Scientist: How does an antibody grip a surface that mixes exposed hydrophobic side chains with both kinds of charge? That is the problem at this site on a BrnT family toxin, where aromatic residues and acids line a strand and its adjoining loop, and arginines project from a helix.

The target is: MAITYDPPKRGRTLAERGLDFEDAAVVFAGPVFTFEDIRQDYGECRVVTVGFLAGRMTIIIWTPRGQDRHVFSMRKANVREQKRYAPLIR

The starting antibody Fv is: VH: EVTLKESGPALVKPTQTLTLTCTFSGFSVSTSFVTFGWIRQPPGKALEWLANIFIEDHKVYNPSLKNRLTISKDTSKNQVVLTMTNMDPVDTATYYCARIKSLAQLVWGQGTMVTVSS VL: DIQMTQSPSSLSASVGDRVTITCLASEDIDNSLAWYQQKPGKAPKLLIYAASSLQSGVPSRFSGSGSGTDYTLTISSLQPEDFATYYCQQYWSFPYTFGGGTKVEIK

The predicted pose of the binder on its target:
Amino acid sequence: MAITYDPPKRGRTLAERGLDFEDAAVVFAGPVFTFEDIRQDYGECRVVTVGFLAGRMTIIIWTPRGQDRHVFSMRKANVREQKRYAPLIR
Amino acid sequence: EVTLKESGPALVKPTQTLTLTCTFSGFSVSTSFVTFGWIRQPPGKALEWLANIFIEDHKVYNPSLKNRLTISKDTSKNQVVLTMTNMDPVDTATYYCARIKSLAQLVWGQGTMVTVSS
Amino acid sequence: DIQMTQSPSSLSASVGDRVTITCLASEDIDNSLAWYQQKPGKAPKLLIYAASSLQSGVPSRFSGSGSGTDYTLTISSLQPEDFATYYCQQYWSFPYTFGGGTKVEIK
Repeated sequence: MAITYDPPKRGRTLAERGLDFEDAAVVFAGPVFTFEDIRQDYGECRVVTVGFLAGRMTIIIWTPRGQDRHVFSMRKANVREQKRYAPLIR
Repeated sequence: EVTLKESGPALVKPTQTLTLTCTFSGFSVSTSFVTFGWIRQPPGKALEWLANIFIEDHKVYNPSLKNRLTISKDTSKNQVVLTMTNMDPVDTATYYCARIKSLAQLVWGQGTMVTVSS
Repeated sequence: DIQMTQSPSSLSASVGDRVTITCLASEDIDNSLAWYQQKPGKAPKLLIYAASSLQSGVPSRFSGSGSGTDYTLTISSLQPEDFATYYCQQYWSFPYTFGGGTKVEIK
């Protein structure tokens, strides 16, 4: 399983949020909670993974493409999201 | 288009174990990437959530029923299975399976009525 | 557990009427609320998710509003096919819980 992404979007996310899409693999390898999003873009399903990067709860939005995970978005969880998801992460 | 169909016995005796199967179709992706749940509705009463099974086989159960419920996927048969032990007449209900997205019940099966009596 | 109090339990209305159904949560559910329609002998059907987002294929006369603990489903102009029972559900925290239902009857 490999991580893929749009390289310009990786650059913008790193610059604006301090989060690198390459680090999604670290989040996926740890304790997580994962579910499908009801919203669709261009007919692709969206999958939400909540986990941790350097001790911070991190939310990743991705879609399966073959054996790979294509990452669309990566962000820090806010306080309400942390309370909601903490008991579900394992 | 996703469709779901529940199957199982219409009548169960008290103390027996209920096994319900949800057969689904219309998916273009692996069953392992979809989330399902079970909900029941006693006649004339409120809906009650029972269990969800998430991506990577992550399972969550209603705490009031946790010791009685088991949920699983059978990907070779496109099925989700619910097992409920020690059935009692108060468990008489219509049982629904549902496909879950954004933690809401997006698509429901038609339901199967299960009566628990001697 | 988060309790969902739905009102009214039933109502009668005429075709063309504006219908409002209320759902109160025992604690803040941060818009993690769904509305379902269930016709007699049929499974529930999702109408609204995330408190106000209309599910694909649902007529625009259905709308959801509210925040925090107070949520509302509105049918702007009741149609004959809207004769059904409506349920709210919170999906903020386990166990997920439903309102008691509102039966809408045509006068």

Colleague: Every structure and binding outcome here is computed from models of the complex, not measured. Numbering runs sequentially along each chain, without an antibody scheme. Each trial is compared with the best design so far, the reference.

Scientist: What happens to the starting design with heavy K101R and light W92Y?

Colleague: The pair is predicted to weaken binding. Heavy Arg101 forms a salt bridge with target Glu36, but it and heavy Ser102 both lose touch with target Asp37. Light Tyr92 trades the tryptophan's hydrogen bond to target Arg84 for one to the Arg80 backbone. Either change could be responsible, and neither is kept.

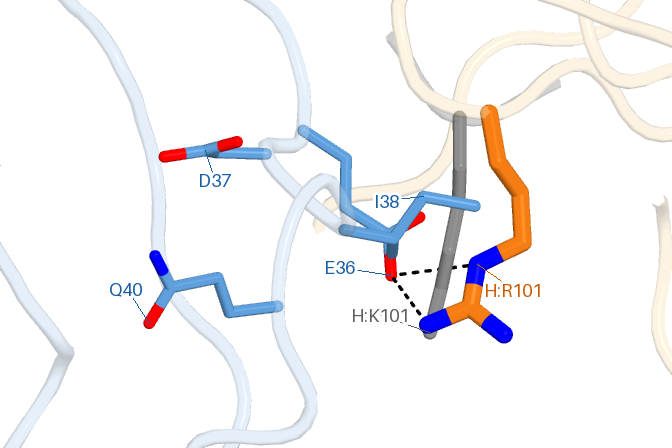
Heavy K101R, with the old side chain in gray, the new one in orange, and target Glu36, Asp37, Ile38 and Gln40 in blue. Each close-up shows one of several predicted models, with close polar atoms joined by dashes; only those that persist from model to model count as bonds in the text.

Scientist: How about heavy T35D, in CDR-H1?

Colleague: It comes out ahead in the prediction and becomes the reference. The threonine only grazes target Glu36, whereas the aspartate hydrogen-bonds to that residue's backbone and rests against target Phe35. Heavy Ile55 also reaches Glu36. Placing an acid near another acid is usually costly, so the closer fit to the strand presumably outweighs the repulsion.

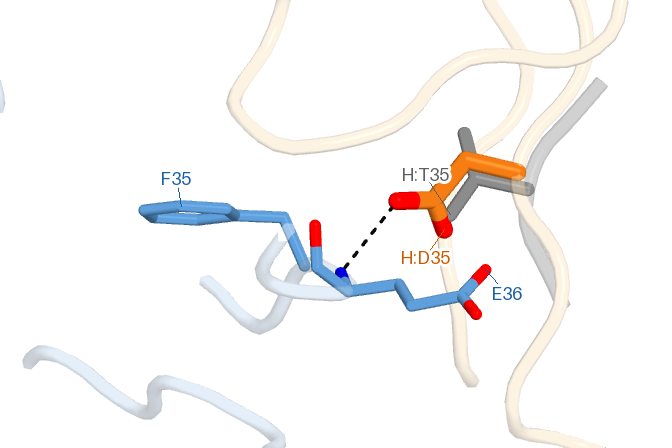
Heavy T35D beside target Phe35 and Glu36.

Scientist: And reversing a charge in CDR-H2, with heavy K59E?

Colleague: That is much less likely to bind, by the model. Neither side chain has a lasting contact with the target, so any explanation is indirect. Heavy Asp35 loses its new contacts, and heavy Ile55 leaves target Phe35. A hydrogen bond gained between heavy Glu56 and the backbone of target Thr34 apparently cannot compensate.

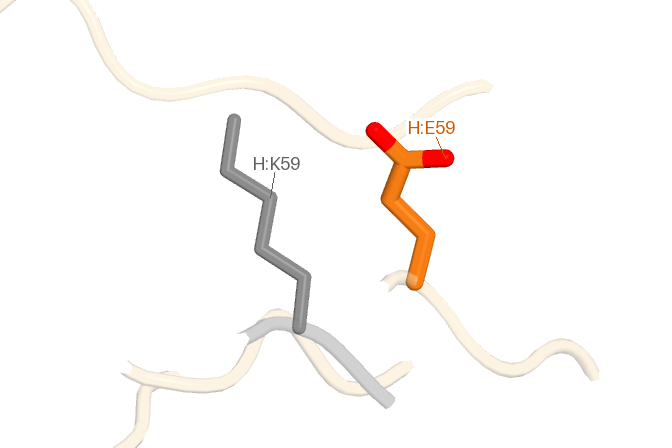
Heavy K59E, with no target residue near enough to draw.

Scientist: What do heavy D35L and heavy L103N do together?

Colleague: They give a far poorer predicted binder, with no reliable placement on the target. In the reference, heavy Asp35 bonds to the target backbone, and heavy Leu103 lies against target Phe33, Phe35 and Arg84. A leucine side chain cannot hydrogen-bond, and asparagine offers aromatic rings less nonpolar surface, so both changes are suspects.

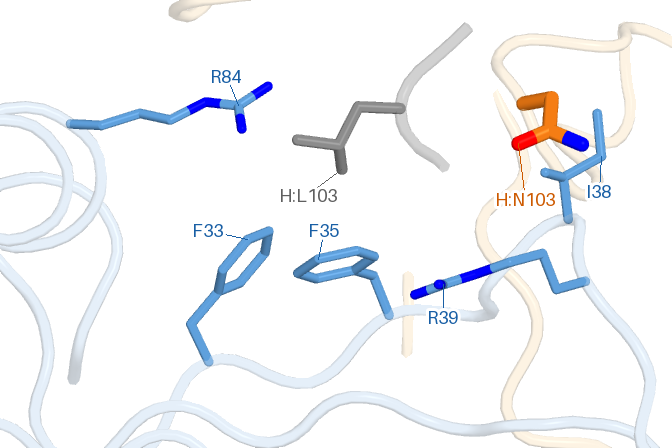
Heavy L103N laid onto the earlier design's pose, with target Phe33, Phe35, Ile38, Arg39 and Arg84.

Scientist: Suppose heavy I100Q is paired with light S32E?

Colleague: Predicted binding weakens sharply. Light Glu32 turns a glancing contact with target Arg84 into a salt bridge, while heavy position 100 only brushes target Glu36 either way. Elsewhere, heavy Leu103 comes off target Phe33. That lost packing may matter more than the added charge pair, though the trial cannot separate the changes.

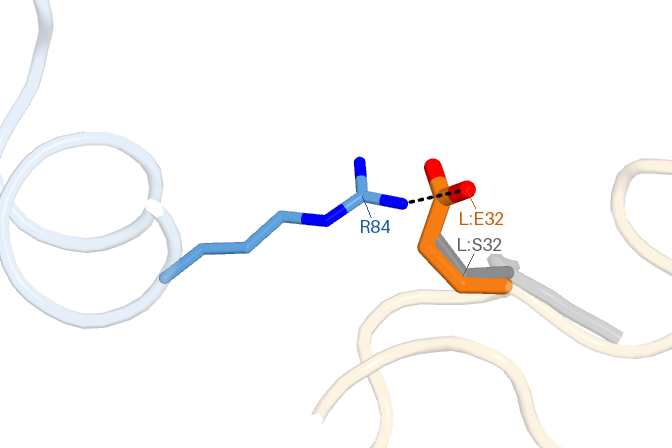
Light S32E beside target Arg84.

Scientist: What about heavy K101L, in CDR-H3?

Colleague: It is predicted to strengthen binding, and joins heavy T35D in the reference. The outgoing lysine has by now a salt bridge to target Glu36, as well as contact with Asp37. Leucine gives up both but still lies against Glu36 and Ile38, and heavy Val29 gains contact with target Cys45. This suggests that nonpolar packing can serve the position better than a positive charge.

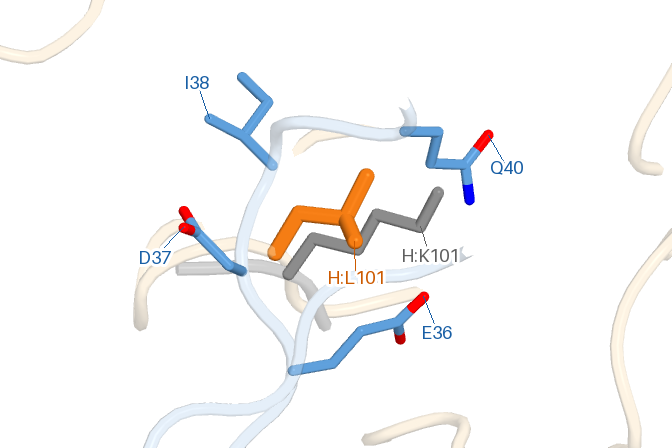
Heavy K101L with target Glu36, Asp37, Ile38 and Gln40.

Scientist: How does the light chain take D28L with Y49T?

Colleague: That design falls far behind in the prediction. Light Asp28 has a salt bridge with target Arg80, and light Tyr49, a framework residue, leans on target Ile38. Neither replacement holds a contact. Heavy Ser102 also loses its backbone pairing with target Glu36 and its contact with Ile38, so the disturbance seems to spread into CDR-H3.

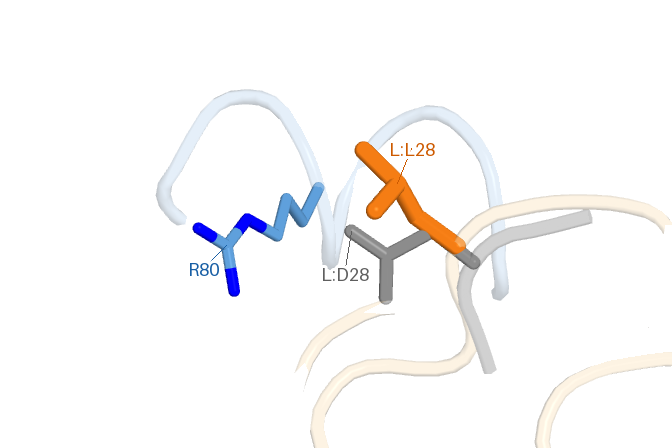
Light D28L beside target Arg80.

Scientist: What does heavy K59E do now that heavy Leu101 is in place?

Colleague: Again it makes a much poorer predicted binder. The glutamate just skims target Arg90, heavy Val29 leaves target Cys45, and heavy Phe33 picks up target Val47. These small shifts don't explain so large a drop, but the same result on two backgrounds argues against an acid here.

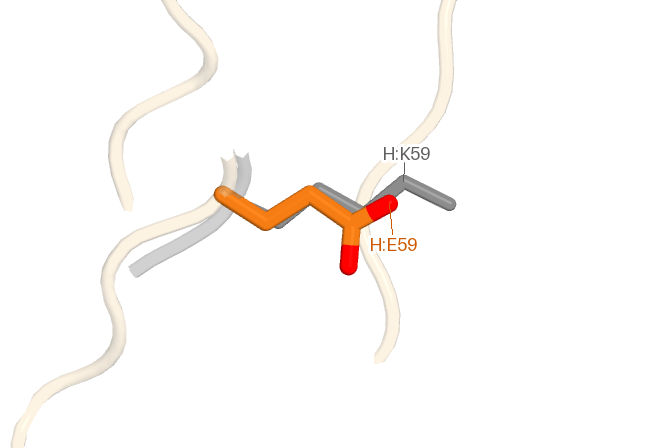
Heavy K59E, with no target residue within drawing range.

Scientist: And the aromatic changes heavy H58Y and light Y49F?

Colleague: By the model, binding becomes far less likely, and the complex is too uncertain to read new contacts from. Heavy His58 fits against target Phe33 and Arg90 and hydrogen-bonds to the Leu88 backbone, an arrangement the longer tyrosine may not reproduce. The light change removes a hydroxyl from the ring beside target Ile38, and its share is unknown.

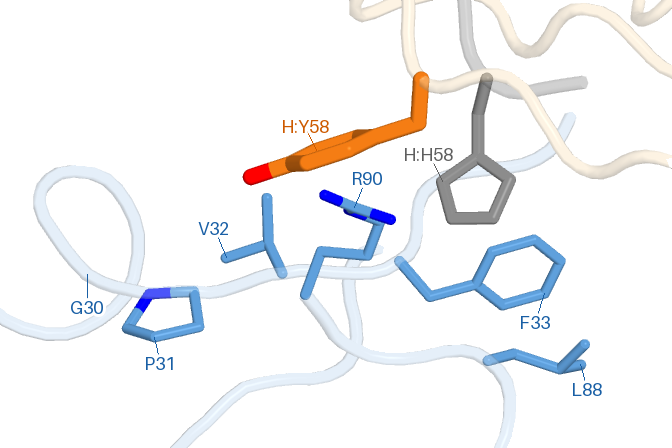
Heavy H58Y among target residues including Val32, Phe33, Leu88 and Arg90.

Scientist: What comes of light D30G alone?

Colleague: It is predicted to weaken binding greatly, leaving no dependable bound arrangement. Light Asp30, in CDR-L1, lies against target Arg80 and forms a salt bridge with it. Glycine removes the charge and the packing, and may loosen the loop too. Here the loss can be assigned to a single position.

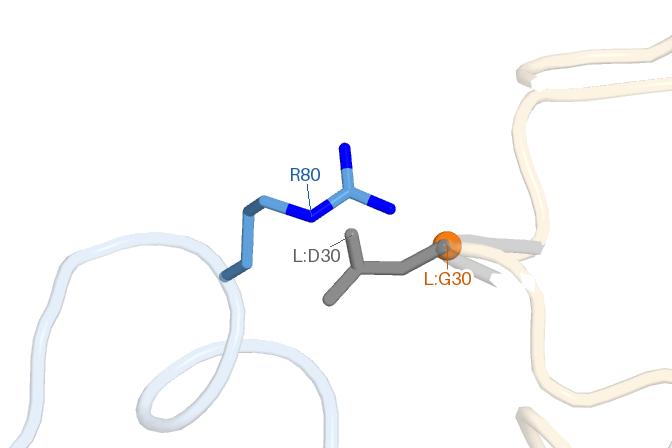
Light D30G beside target Arg80.

Scientist: How does heavy S102K fare?

Colleague: It comes out behind in the prediction. Lysine keeps the backbone pairing with target Glu36, but lacks serine's hydrogen bonds to target Asp37 and the Ile38 backbone. Light Tyr49 also leaves Ile38, and light Trp92 loses its bond to target Arg84. Despite the nearby acids, a small hydroxyl seems to fit better than a long cation.

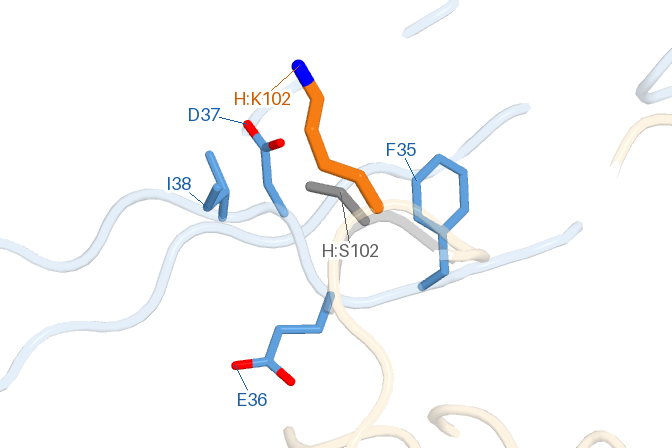
Heavy S102K with target Phe35, Glu36, Asp37 and Ile38.

Scientist: What about heavy L101N with light Y91L?

Colleague: The result is a far poorer predicted binder, which the model cannot place with confidence. Asparagine probably sacrifices the leucine's nonpolar contact with target Ile38. Light Tyr91 bonds to target Arg84 through its backbone, which leucine could also do, but the ring may help position CDR-L3. The two effects can't be told apart.

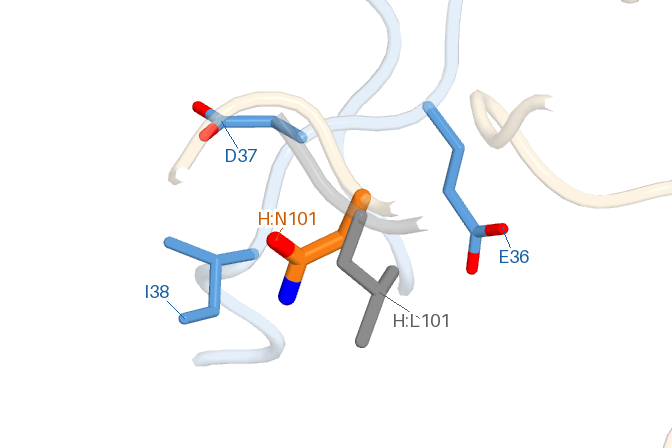
Heavy L101N laid onto the earlier design's pose, with target Glu36, Asp37 and Ile38.

Scientist: And two histidines, heavy V29H and heavy L106H?

Colleague: They are predicted to strengthen binding greatly, and both enter the reference. Heavy His29 keeps valine's contact with target Cys45 and adds a hydrogen bond to target Glu36. Heavy His106 rests on target Ile38, as the leucine does. The close approach of like charges between heavy Asp35 and Glu36 also disappears. Better surroundings for that glutamate are a plausible cause, but neither histidine can take the credit alone.

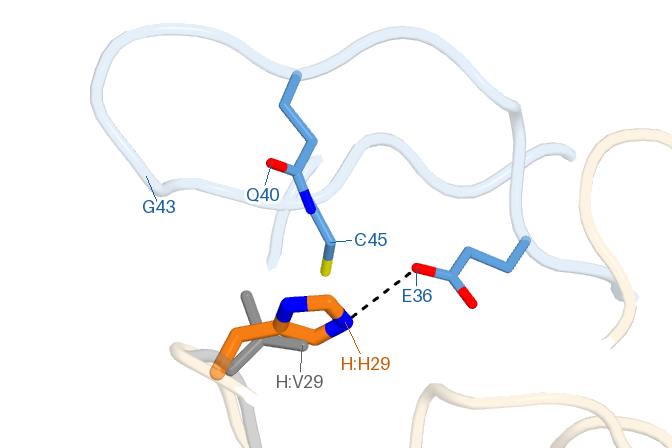
Heavy V29H with target Glu36, Gln40, Gly43 and Cys45.

Scientist: What follows from heavy L103H with light S32T?

Colleague: That design is less likely to bind, by the model. Heavy His103 still meets target Phe33 and Phe35, and light Thr32, like the serine, hardly reaches target Arg84. Light Asp28 loses its packing against target Arg80. The contacts explain little, though the phenylalanines may prefer leucine to a polar neighbor, which would also fit the asparagine trial.

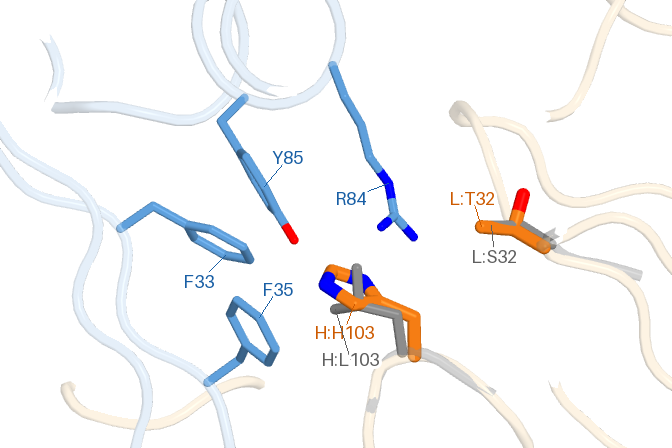
Heavy L103H and light S32T with target Phe33, Phe35, Arg84 and Tyr85.

Scientist: How about heavy F54N and heavy L101I?

Colleague: They come out far behind in the prediction. Heavy Phe54 spans target Phe33 and Phe35; asparagine gains a hydrogen bond to the Thr34 backbone but lets go of Phe35. Heavy Ile101 keeps target Ile38 and loses Glu36, while heavy His29 loses both target Glu36 and Cys45. Reduced aromatic cover, isoleucine's different branching, or both could be responsible.

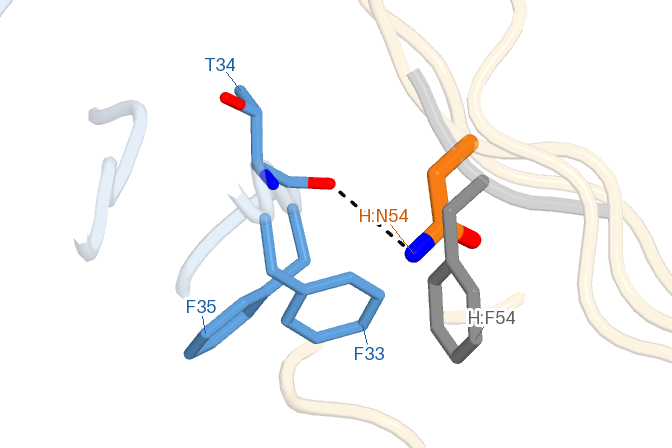
Heavy F54N with target Phe33, Thr34 and Phe35.

Scientist: What does adding a hydroxyl do, with heavy F33Y?

Colleague: Predicted binding is about the same, so the reference stands. Heavy Phe33 touches target Cys45, Val47, Trp62 and Pro64, and tyrosine retains Trp62 and Pro64. That may be the more important part of the patch, since either ring can cover it.

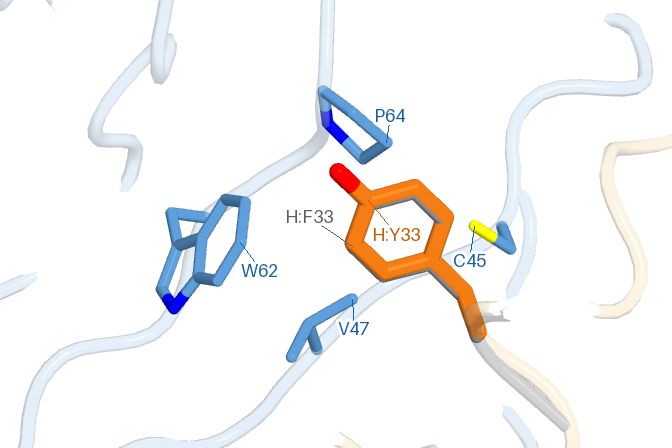
Heavy F33Y with target Cys45, Val47, Trp62 and Pro64.

Scientist: And heavy Q105L, in CDR-H3?

Colleague: It comes out roughly level in the prediction and is not carried forward. Neither glutamine nor leucine engages the target consistently, which probably explains why the difference in polarity matters so little.

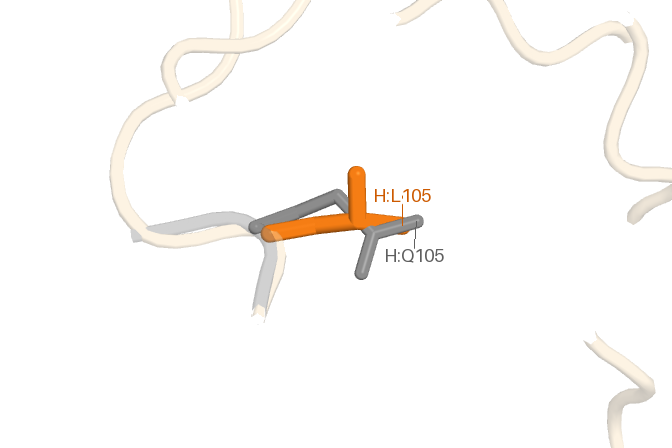
Heavy Q105L, with no target residue close enough to show.

Scientist: Which design is best overall?

Colleague: The one carrying heavy V29H, T35D, K101L and L106H, with the light chain unchanged. It is a far better predicted binder than the start, and its interface is modelled with confidence.

Its sequence is: VH: EVTLKESGPALVKPTQTLTLTCTFSGFSHSTSFVDFGWIRQPPGKALEWLANIFIEDHKVYNPSLKNRLTISKDTSKNQVVLTMTNMDPVDTATYYCARILSLAQHVWGQGTMVTVSS VL: DIQMTQSPSSLSASVGDRVTITCLASEDIDNSLAWYQQKPGKAPKLLIYAASSLQSGVPSRFSGSGSGTDYTLTISSLQPEDFATYYCQQYWSFPYTFGGGTKVEIK

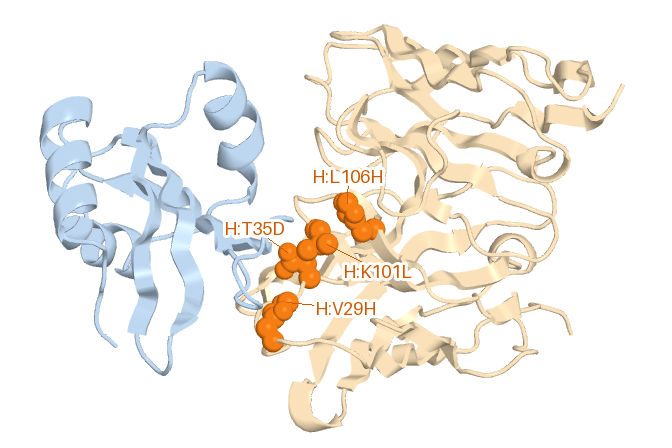
The whole final complex, with the target in pale blue, the binder in pale orange, and side chains that differ from the start as orange spheres.

Scientist: So what does this target want from a binder?

Colleague: The predictions favor well-placed hydrogen bonds along target Glu36 to Ile38. Short polar residues, heavy Asp35 and Ser102, engage the backbone there, while heavy His29 and Arg99 give Glu36 a hydrogen bond and a salt bridge. Heavy Leu101, heavy His106 and light Tyr49 surround Ile38.

They also favor hydrophobic cover for target Phe33 and Phe35, supplied by heavy Phe54 and Leu103, with heavy His58 alongside, and an aromatic ring at heavy position 33 for target Trp62 and Pro64. On the helix, target Arg80 is matched by acids, light Asp28 and Asp30, and Arg84 by the backbone of light Tyr91 and Trp92.

The single changes argue against removing light Asp30, putting lysine at heavy position 102, or putting glutamate at heavy position 59. Less directly, the paired changes argue against polar replacements for heavy Phe54, Leu101 and Leu103. An extra salt bridge is no guarantee of better predicted binding, particularly when existing packing or hydrogen bonds are lost along the way.